Engineer: The target is a four helix bundle protein from Flavobacteriaceae. Its site is a helical surface with an adjoining loop, and the binder is an antibody Fv.

Target sequence: MLTSGQIAQLNLWIEDTYGSPERLIQRLNELIYMLHYLEEEVFTQHEIQGAVETLKGLGRVLNWCGTEL

Starting design: VH: EVKLVESGGGLVAPGGSLKLSCAASGFTISNNIMSWVRQTPEKRLEWVAYIIVSVNLTYYPDTVKGRFTISRDNAKNTLYLQMSSLKSEDTAIYYCIRFTGSSRYWGQGTTLTVSS VL: DVLMTQTPLSLPVSLGDQASISCRSSQTLLSSFGITLLEWYLQKPGQSPKLLIYRVSNRASGVPDRFSGSGSGTDFTLKISRVEAEDLGVYYCFQNTPSSWTFGGGTKLEIK

This is the structural model for those sequences.
């Protein structure tokens, strides 16, 4: 479970670095694009799949409409 | 051997709809960036959609946004382009592309003609 | 959308000549990850386009070293040091930054 202190630090980091959760989601999607774009030069599809699933999972959480929780 | 085979092109009246298919073999589309690119009669190349299949993220230029939908069926290893509200300027050869690394795999193309 | 302006539209040459094709983008092609996403394609008659150059200056597999790409930011150049008959066709620059892709208008390399 994230502490209230950890949540506050995440909000500050997102605001300071990206400006909004939507901008962070965009950056995560750009990272997934680059992983697929570069994969055959350095990594196999299997080797990047774990990274893609992690980034996808974080993106889904950030896109959650949590105002109703 | 990687192969991409487009189908479903034809003659359509303005305002009509058509769905293109791209059957992939020799690889699985599930971990790839897949795209549709068209070539007009004037020989211009125009990107019309891409999908990051692993995360089902789709992107379109403004010229087709709201009219075209890229999608896939991973079980059939097939990419689709649903086109609606077709215009004469959509007349082109439509290519399916596997867009990965330093390699580009293009299909043979399927022709759409939009004419009244 | 990123505009790609390619010049010249037609480039007549003699075999053995040096050829130079220019591509200019309306905004930087440097991605947020420090990689510039600019490619060059050649389309010969009756064929689909084939990748020549990726990430500005890297030759695709099987592309002769007489092809070279250069540039940065918004200005890019493809050079052919000694044009051969198999080099004739239409050249396209292409930007593939995430979310939006754009081809240049094409340059026809043809015999004088």
């Amino acid at each position: 479970m994230l502490t209230s202190g950890q949540i506050a630090q995440l909000n500050l980091w997102i605001e300071d670095t990206y400006g909004s959760p939507e901008r962070l989601i965009q950056r995560l999607n750009e990272l997934i694009y680059m992983l697929h774009y570069l994969e055959e030069e350095v990594f196999t599809q299997h080797e990047i799949q774990g990274a893609v699933e992690t980034l996808k999972g974080l993106g889904r959480v950030l896109n959650w409409c949590g105002t109703e929780l | 051997e990687v192969k991409l085979v487009e189908s479903g092109g034809g003659l359509v009246a303005p305002g009509g709809s058509l769905k293109l298919s791209c059957a992939a073999s020799g690889f699985t589309i599930s971990n790839n960036i897949m795209s549709w690119v068209r070539q007009t009669p004037e020989k211009r190349l125009e990107w019309v959609a891409y999908i990051i299949v692993s995360v089902n993220l789709t992107y379109y230029p403004d010229t087709v946004k709201g009219r075209f939908t890229i999608s896939r069926d991973n079980a059939k290893n097939t990419l689709y382009l649903q086109m609606s509200s077709l215009k004469s300027e959509d007349t082109a050869i439509y290519y399916c592309i596997r867009f990965t690394g330093s390699s580009r795999y293009w299909g043979q193309g399927t022709t759409l003609t939009v004419s009244s | 959308d990123v505009l790609m302006t390619q010049t010249p539209l037609s480039l007549p040459v003699s075999l053995g000549d040096q050829a130079s094709i220019s591509c200019r983008s309306s905004q930087t092609l440097l991605s947020s990850f420090g990689i510039t996403l600019l490619e060059w394609y050649l389309q010969k008659p009756g064929q689909s386009p084939k990748l020549l150059i990726y990430r500005v200056s890297n030759r695709a597999s099987g592309v002769p070293d007489r092809f070279s790409g250069s540039g940065s930011g918004t200005d890019f150049t493809l050079k052919i040091s000694r044009v051969e008959a198999e080099d004739l066709g239409v050249y396209y620059c292409f930007q593939n930054t995430p979310s939006s892709w754009t081809f240049g208008g094409g340059t026809k390399l043809e015999i004088k």

Analyst: All structures and outcomes here are computed predictions, untested by experiment. Numbering runs sequentially along each chain, with no antibody scheme. Binder residues carry HC or LC for heavy or light chain, and unprefixed residues are the target's. At the start, both chains surround Tyr33, LC CDR1 covers Met34, and the HC loops reach His36, Glu40 and Lys56.

Engineer: Is predicted binding better after LC T97Q, or not?

Analyst: Not better; about unchanged. LC Thr97, in CDR3, has no stable contact with the target, and the longer glutamine only grazes Tyr33, apparently too lightly to matter. The parent sequence, meaning the best design so far, stays as it is.

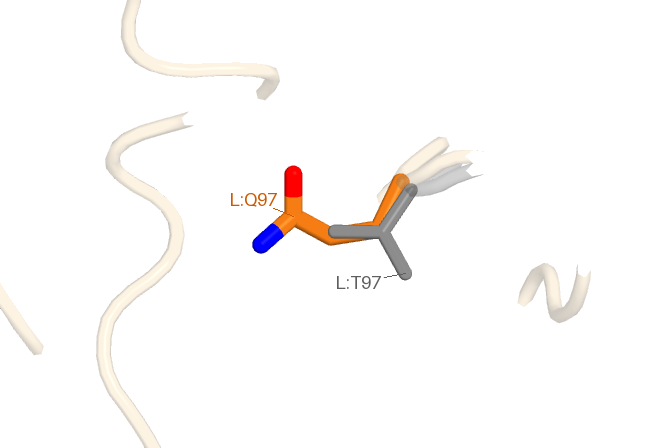
LC T97Q, with the old side chain gray and the new one orange; target residues are blue in close-ups, though none is near enough to appear here. Throughout, dashed lines are the polar contacts of just the one model drawn; the description keeps to bonds found in a majority of the models.

Engineer: Would ordering HC S54E, V55L and T100R give me a better binder than I have now?

Analyst: Yes, a better binder is predicted. In CDR2, HC Glu54 gives up serine's hydrogen bond to His36 and forms a salt bridge with Lys56, despite the like charge of nearby Glu53. The larger HC Leu55 adds Asn29 to valine's contacts with Ile32 and Lys56. In CDR3, where threonine only skims the surface, HC Arg100 pairs with Glu40 and hydrogen bonds to Gln45. Longer reach and complementary charges plausibly help, though no mutation can be credited alone. This mutant becomes the parent sequence.

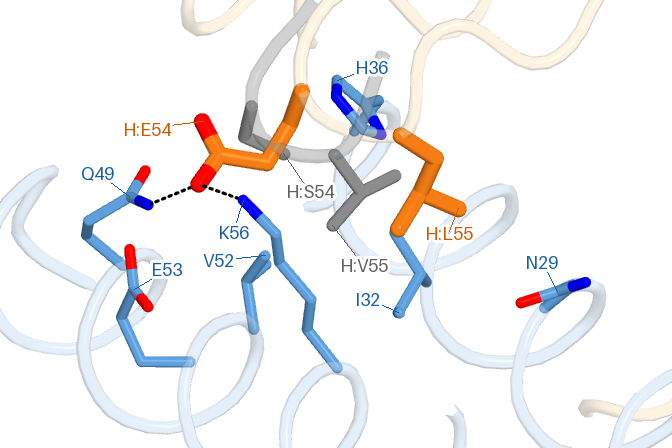
HC S54E and V55L with target Asn29, Ile32, His36, Glu53 and Lys56.

Engineer: Does the HC G101F mutant hold on to the target more tightly?

Analyst: Seemingly not; its predicted grip loosens. HC Gly101, in CDR3, makes a backbone-to-backbone hydrogen bond with His36, whereas the mutant cannot be placed reliably. So close an approach probably leaves little room for a ring. Glycine stays.

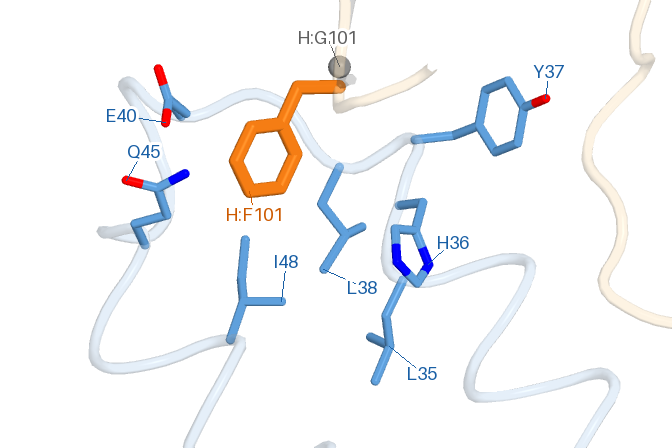
HC G101F with target His36, Tyr37, Glu40 and Gln45.

Engineer: Is HC N31Y with LC W101L expected to increase affinity?

Analyst: No; a large decrease is expected. HC Asn31, in CDR1, only brushes His36, Gln45 and Gln49, but LC Trp101, in CDR3, lies against Tyr33 and hydrogen bonds to it. Leucine's side chain cannot make that bond, a possible cause, although the mutant's placement is uncertain and the new tyrosine may share the blame. Neither is kept.

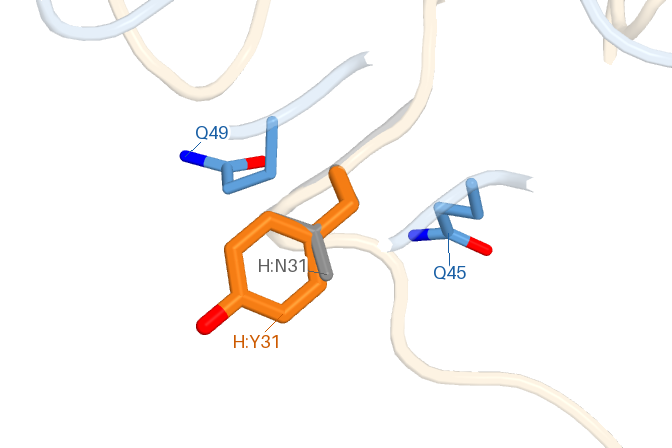
HC N31Y with target Gln45 and Gln49.

Engineer: Is binding better after LC S32N?

Analyst: Not better; it is predicted to be much the same. LC Ser32, in CDR1, hydrogen bonds to Arg27, while asparagine rests against that residue. This particular bond seems dispensable, and the parent sequence stands.

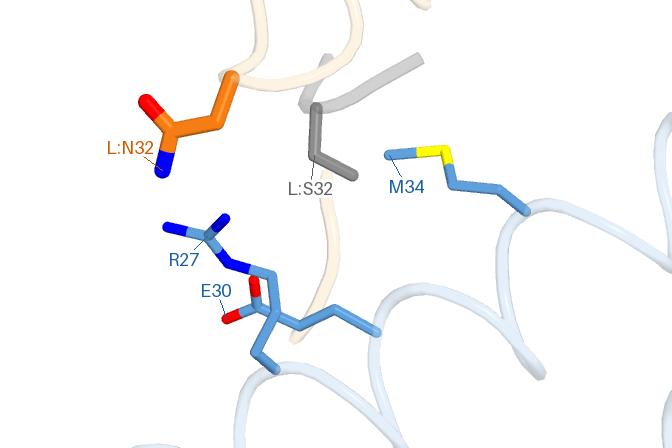
LC S32N with target Arg27, Glu30 and Met34.

Engineer: Would HC I33V and L55S with LC N96Y give me a better binder?

Analyst: No, a far worse one is predicted, so all are dropped. In the parent sequence, HC Ile33 in CDR1 contacts Tyr33, His36 and Tyr37, HC Leu55 covers Ile32, and LC Asn96 in CDR3 hydrogen bonds to Tyr33 and Tyr37. The mutant has no dependable docked structure. It may lose hydrophobic packing on the HC side while crowding the target's tyrosines on the LC side.

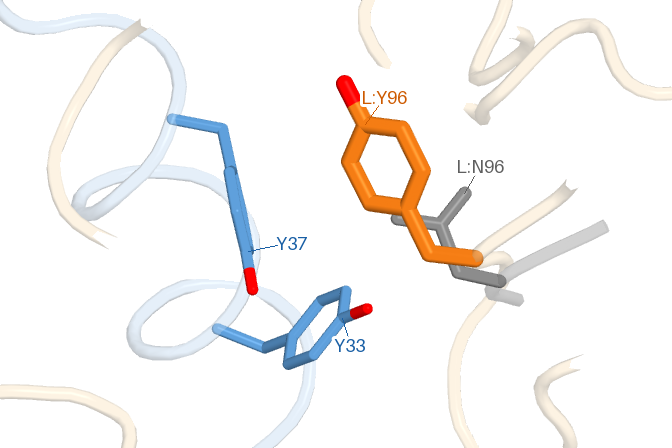
LC N96Y with target Tyr33 and Tyr37.

Engineer: Does the mutant with HC I33Q, HC L57H and LC F33Y hold on more tightly?

Analyst: Seemingly not; its modelled grip loosens greatly. HC Ile33 sits against the target's aromatic residues, HC Leu57 in CDR2 against Asn29, and LC Phe33 in CDR1 against Leu31 and Met34. Each replacement adds polarity, which can be costly to bury, but the new contacts are too uncertain to confirm that. None carries forward.

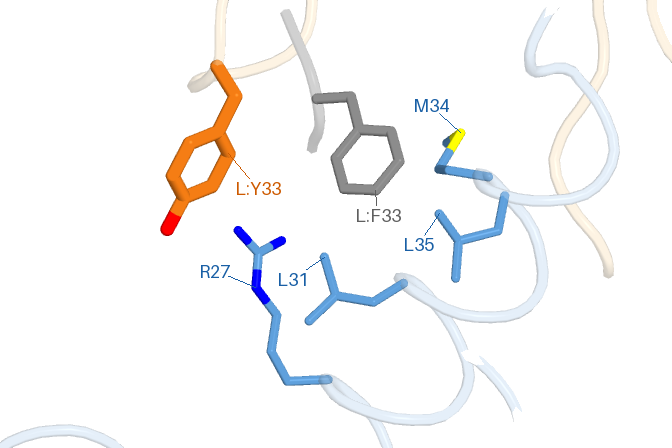
LC F33Y, overlaid on the parent sequence's pose, with target Arg27, Leu31, Met34 and Leu35.

Engineer: Are HC I33R and L55F with LC S31G expected to raise affinity?

Analyst: No; a steep fall is expected, and no clear binding arrangement emerges. HC Arg33 would bring a charge to where isoleucine meets aromatic rings, and HC Phe55 may be too bulky for leucine's place by Ile32 and Lys56. LC Ser31 hardly reaches Met34, though glycine could loosen its loop. These effects can't be separated, and the parent sequence stays.

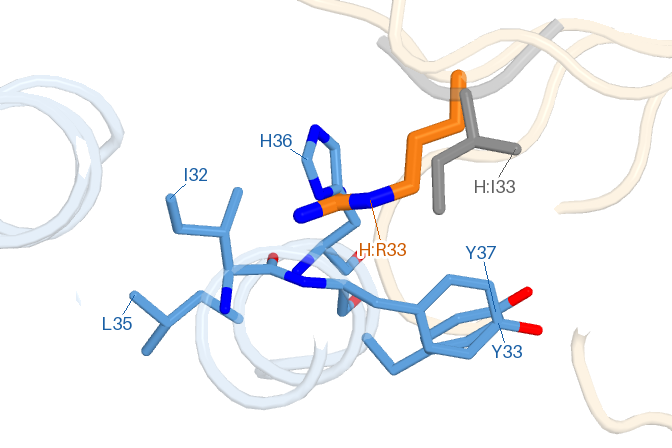
HC I33R with target Ile32, Tyr33, His36 and Tyr37.

Engineer: Is binding better after HC F99N, or not?

Analyst: Not better; about level in the prediction. HC Phe99, in CDR3, leans on Tyr37, and so does asparagine, suggesting that this contact doesn't need a ring. The parent sequence keeps phenylalanine.

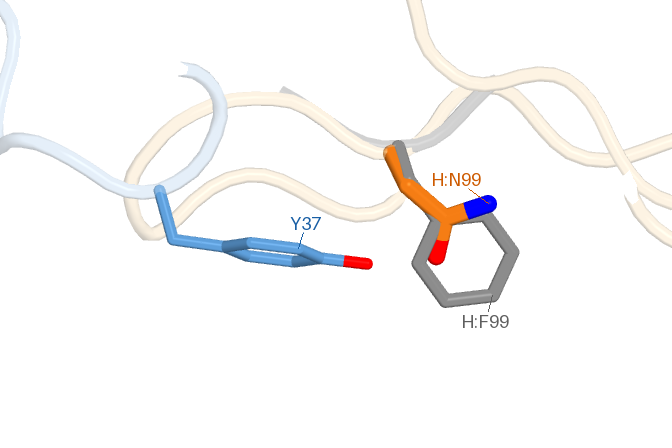
HC F99N with target Tyr37.

Engineer: Would ordering HC R100W with LC S31Y get me a better binder?

Analyst: No, a much worse one is predicted. Tryptophan cannot reproduce HC Arg100's salt bridge to Glu40 and may forfeit its hydrogen bond to Gln45. Tyrosine adds bulk where LC Ser31 just grazes Met34. Either could disturb the fit, but where this mutant sits is unresolved. Both are discarded.

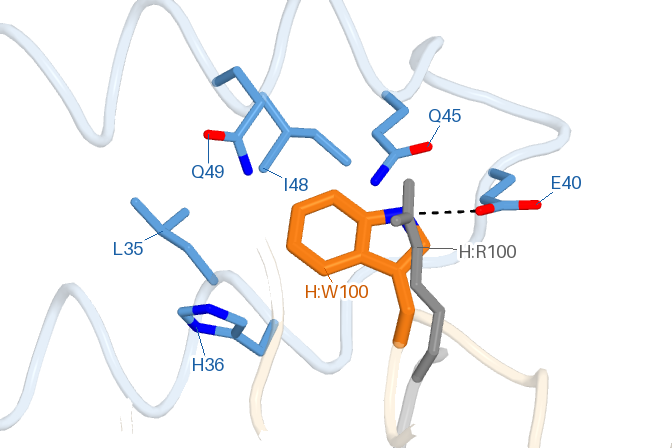
HC R100W with target His36, Glu40, Gln45 and Ile48.

Engineer: Does HC R104H with LC P98H tighten the hold?

Analyst: Seemingly not; the computed hold weakens. Both lie in CDR3 loops. HC His104 keeps arginine's contact with Tyr37, but LC His98 loses proline's packing against Glu30, Tyr33 and Met34, a plausible cost. HC Arg100's salt bridge to Glu40 also goes, and several hydrogen bonds rearrange. The parent sequence is retained.

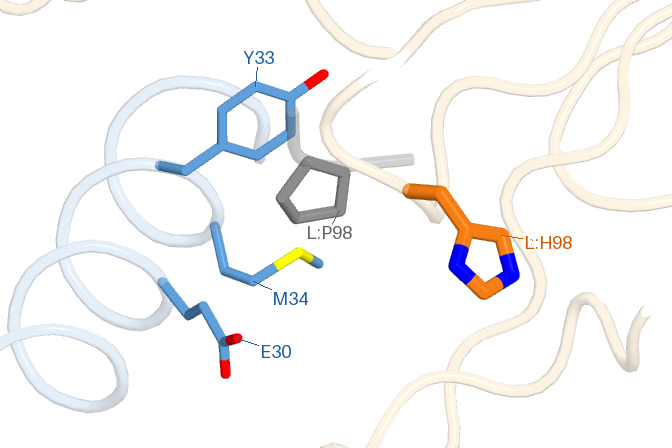
LC P98H with target Glu30, Tyr33 and Met34.

Engineer: Should I expect higher affinity from HC E54G and R100T with LC P98L?

Analyst: No; a large decrease is expected, so none is adopted. The HC mutations remove the charges that pair with Lys56 and Glu40, which may explain it. With no trustworthy placement for the mutant, it is unclear whether leucine can replace LC Pro98 against Tyr33.

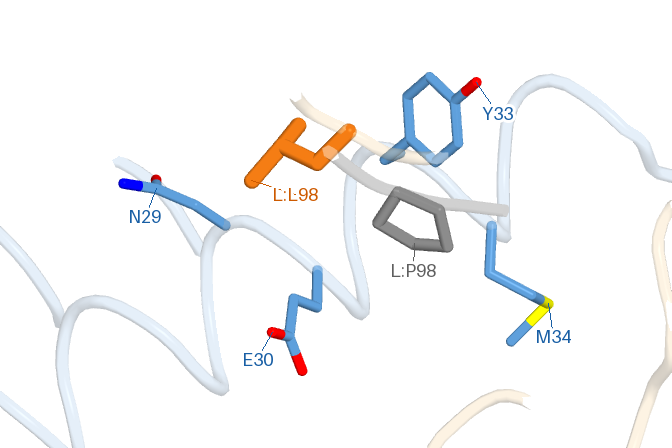
LC P98L with target Asn29, Glu30, Tyr33 and Met34.

Engineer: Is binding better after HC N31L with LC P98M?

Analyst: Better, yes, as predicted. Where asparagine makes only glancing contact, HC Leu31 settles against Gln45, Gln49 and Val52. LC Met98 keeps proline's contacts with Glu30 and Tyr33 and exchanges Met34 for Asn29. Improved nonpolar packing from either or both may outweigh the loss of HC Arg100's salt bridge and of LC Trp101's packing against Tyr33. This is the new parent sequence.

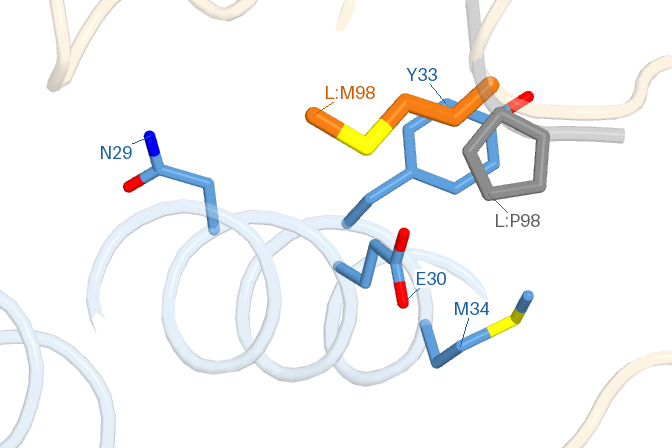
LC P98M with target Asn29, Glu30, Tyr33 and Met34.

Engineer: Would ordering LC S31A improve on that?

Analyst: No, it gives a worse binder in the prediction. Serine and alanine both just brush Met34, and HC Arg98 and HC Arg100 even gain salt bridges to Glu40. The contacts don't explain this result. Serine stays.

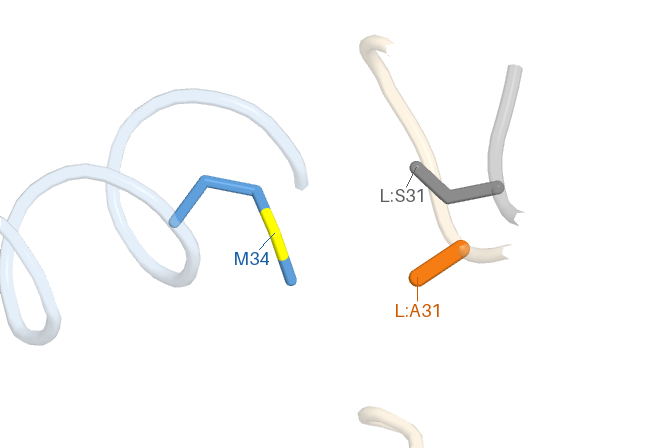
LC S31A with target Met34.

Engineer: Does the LC L37W mutant hold the target more tightly?

Analyst: Seemingly yes, as modelled. LC Leu37, in CDR1, touches Met34 and Tyr37. Tryptophan keeps both and reaches Tyr33, so its broad ring probably fills this hydrophobic patch more fully. Elsewhere, HC Thr28 gains a hydrogen bond to Gln45 and HC Arg98 a salt bridge to Glu40, while Glu39 trades contacts with LC Tyr54 and LC Arg55 for a bond to the HC Ser102 backbone. The mutation joins the parent sequence.

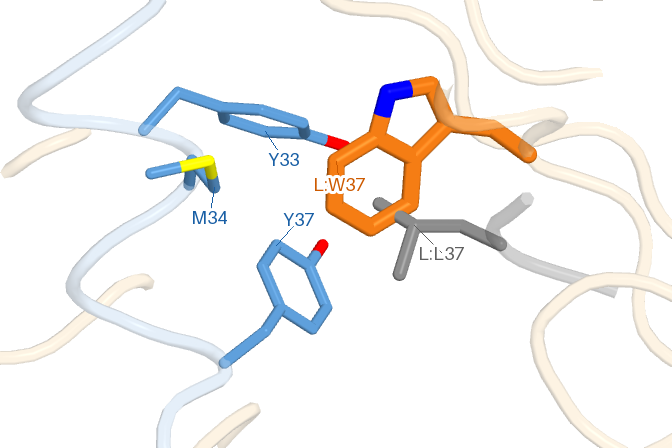
LC L37W with target Tyr33, Met34 and Tyr37.

Engineer: Is HC I33M with LC T97E expected to increase affinity?

Analyst: No; a decrease is expected. HC Met33 retains isoleucine's contacts with Tyr33, His36 and Tyr37. LC Glu97 replaces a faint touch on Tyr33 with a negative charge near Glu30, which may repel it. LC Trp37 also loses Met34, and HC Leu31 loses Val52. Either mutation could contribute, and neither is kept.

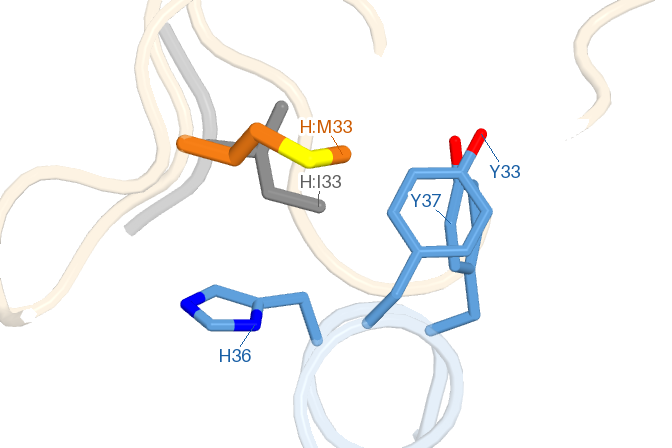
HC I33M with target Tyr33, His36 and Tyr37.

Engineer: Is binding better after HC I52L and R100Y, or not?

Analyst: It's predicted to be far worse. In CDR2, HC Ile52 contacts Tyr33, whereas leucine meets His36. HC Arg100 lies against Glu40, whereas tyrosine meets Gln45. The HC Arg98 salt bridge and HC Thr28 hydrogen bond disappear as other bonds form, suggesting an unfavorable shift of the heavy chain. The parent sequence stands.

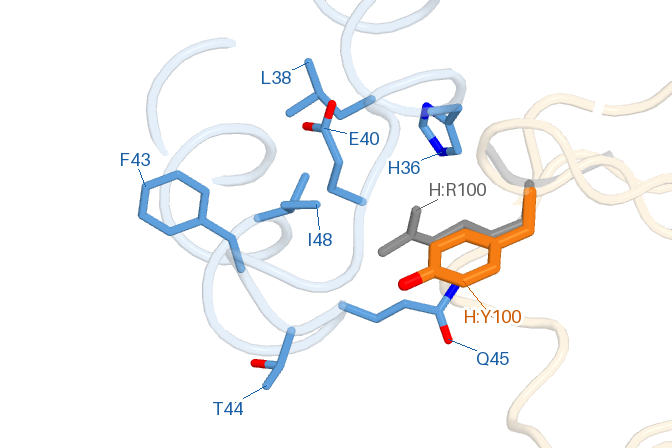
HC R100Y with target His36, Glu40, Phe43 and Gln45.

Engineer: Would HC R104D with LC S32V give me a better binder?

Analyst: No, a far worse one is expected. HC Asp104 loses arginine's contact with Tyr37. LC Val32 still touches Arg27 but lacks the hydroxyl with which serine now bonds to Glu30. HC Arg98 again loses its salt bridge, and HC Leu31 its contact with Val52. These losses may add up, and both mutations are dropped.

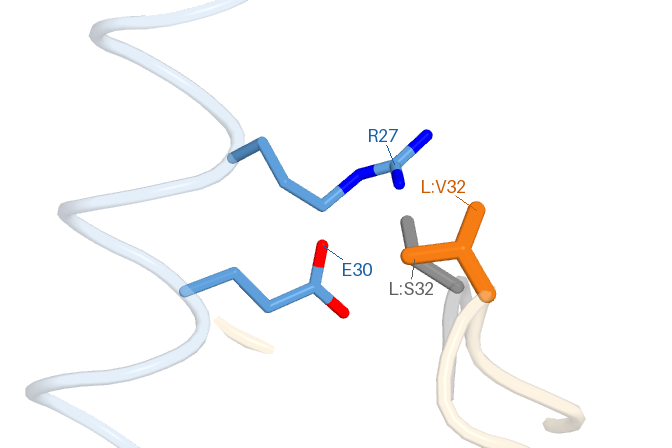
LC S32V with target Arg27 and Glu30.

Engineer: Which design comes out best overall?

Analyst: The one carrying HC N31L, S54E, V55L and T100R with LC L37W and P98M. It is predicted to bind far better than the start, with moderate confidence in the modelled interface.

Final design: VH: EVKLVESGGGLVAPGGSLKLSCAASGFTISLNIMSWVRQTPEKRLEWVAYIIVELNLTYYPDTVKGRFTISRDNAKNTLYLQMSSLKSEDTAIYYCIRFRGSSRYWGQGTTLTVSS VL: DVLMTQTPLSLPVSLGDQASISCRSSQTLLSSFGITWLEWYLQKPGQSPKLLIYRVSNRASGVPDRFSGSGSGTDFTLKISRVEAEDLGVYYCFQNTMSSWTFGGGTKLEIK

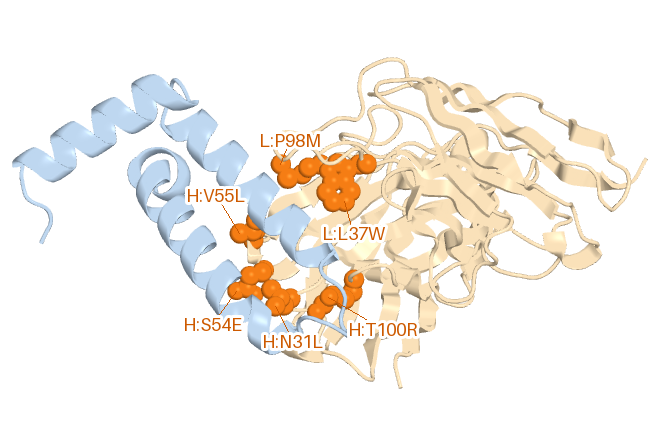
The whole final complex, with the target pale blue, the binder pale orange and side chains that differ from the start as orange spheres.

Engineer: What does this target want from a binder?

Analyst: The predictions favor hydrophobic and aromatic side chains around Tyr33, Met34 and Tyr37, supplied by HC Ile33, Tyr50 and Ile52 and by LC Phe33, Trp37, Met98 and Trp101. LC Asn96 and LC Trp101 provide hydrogen bonds there, and HC Gly101 brings the backbone close to His36. Farther out, the favored design has nonpolar HC Leu31 by Val52 and HC Leu55 by Ile32, acidic HC Glu54 facing Lys56, and basic HC Arg98 and HC Arg100 near Glu40.

The predictions disfavor phenylalanine in place of HC Gly101 and alanine in place of LC Ser31. Less certainly, since these come from combined mutations, they argue against replacing HC Ile33 or LC Trp101, swapping HC Arg100 for an aromatic residue, or placing an acid beside Glu30.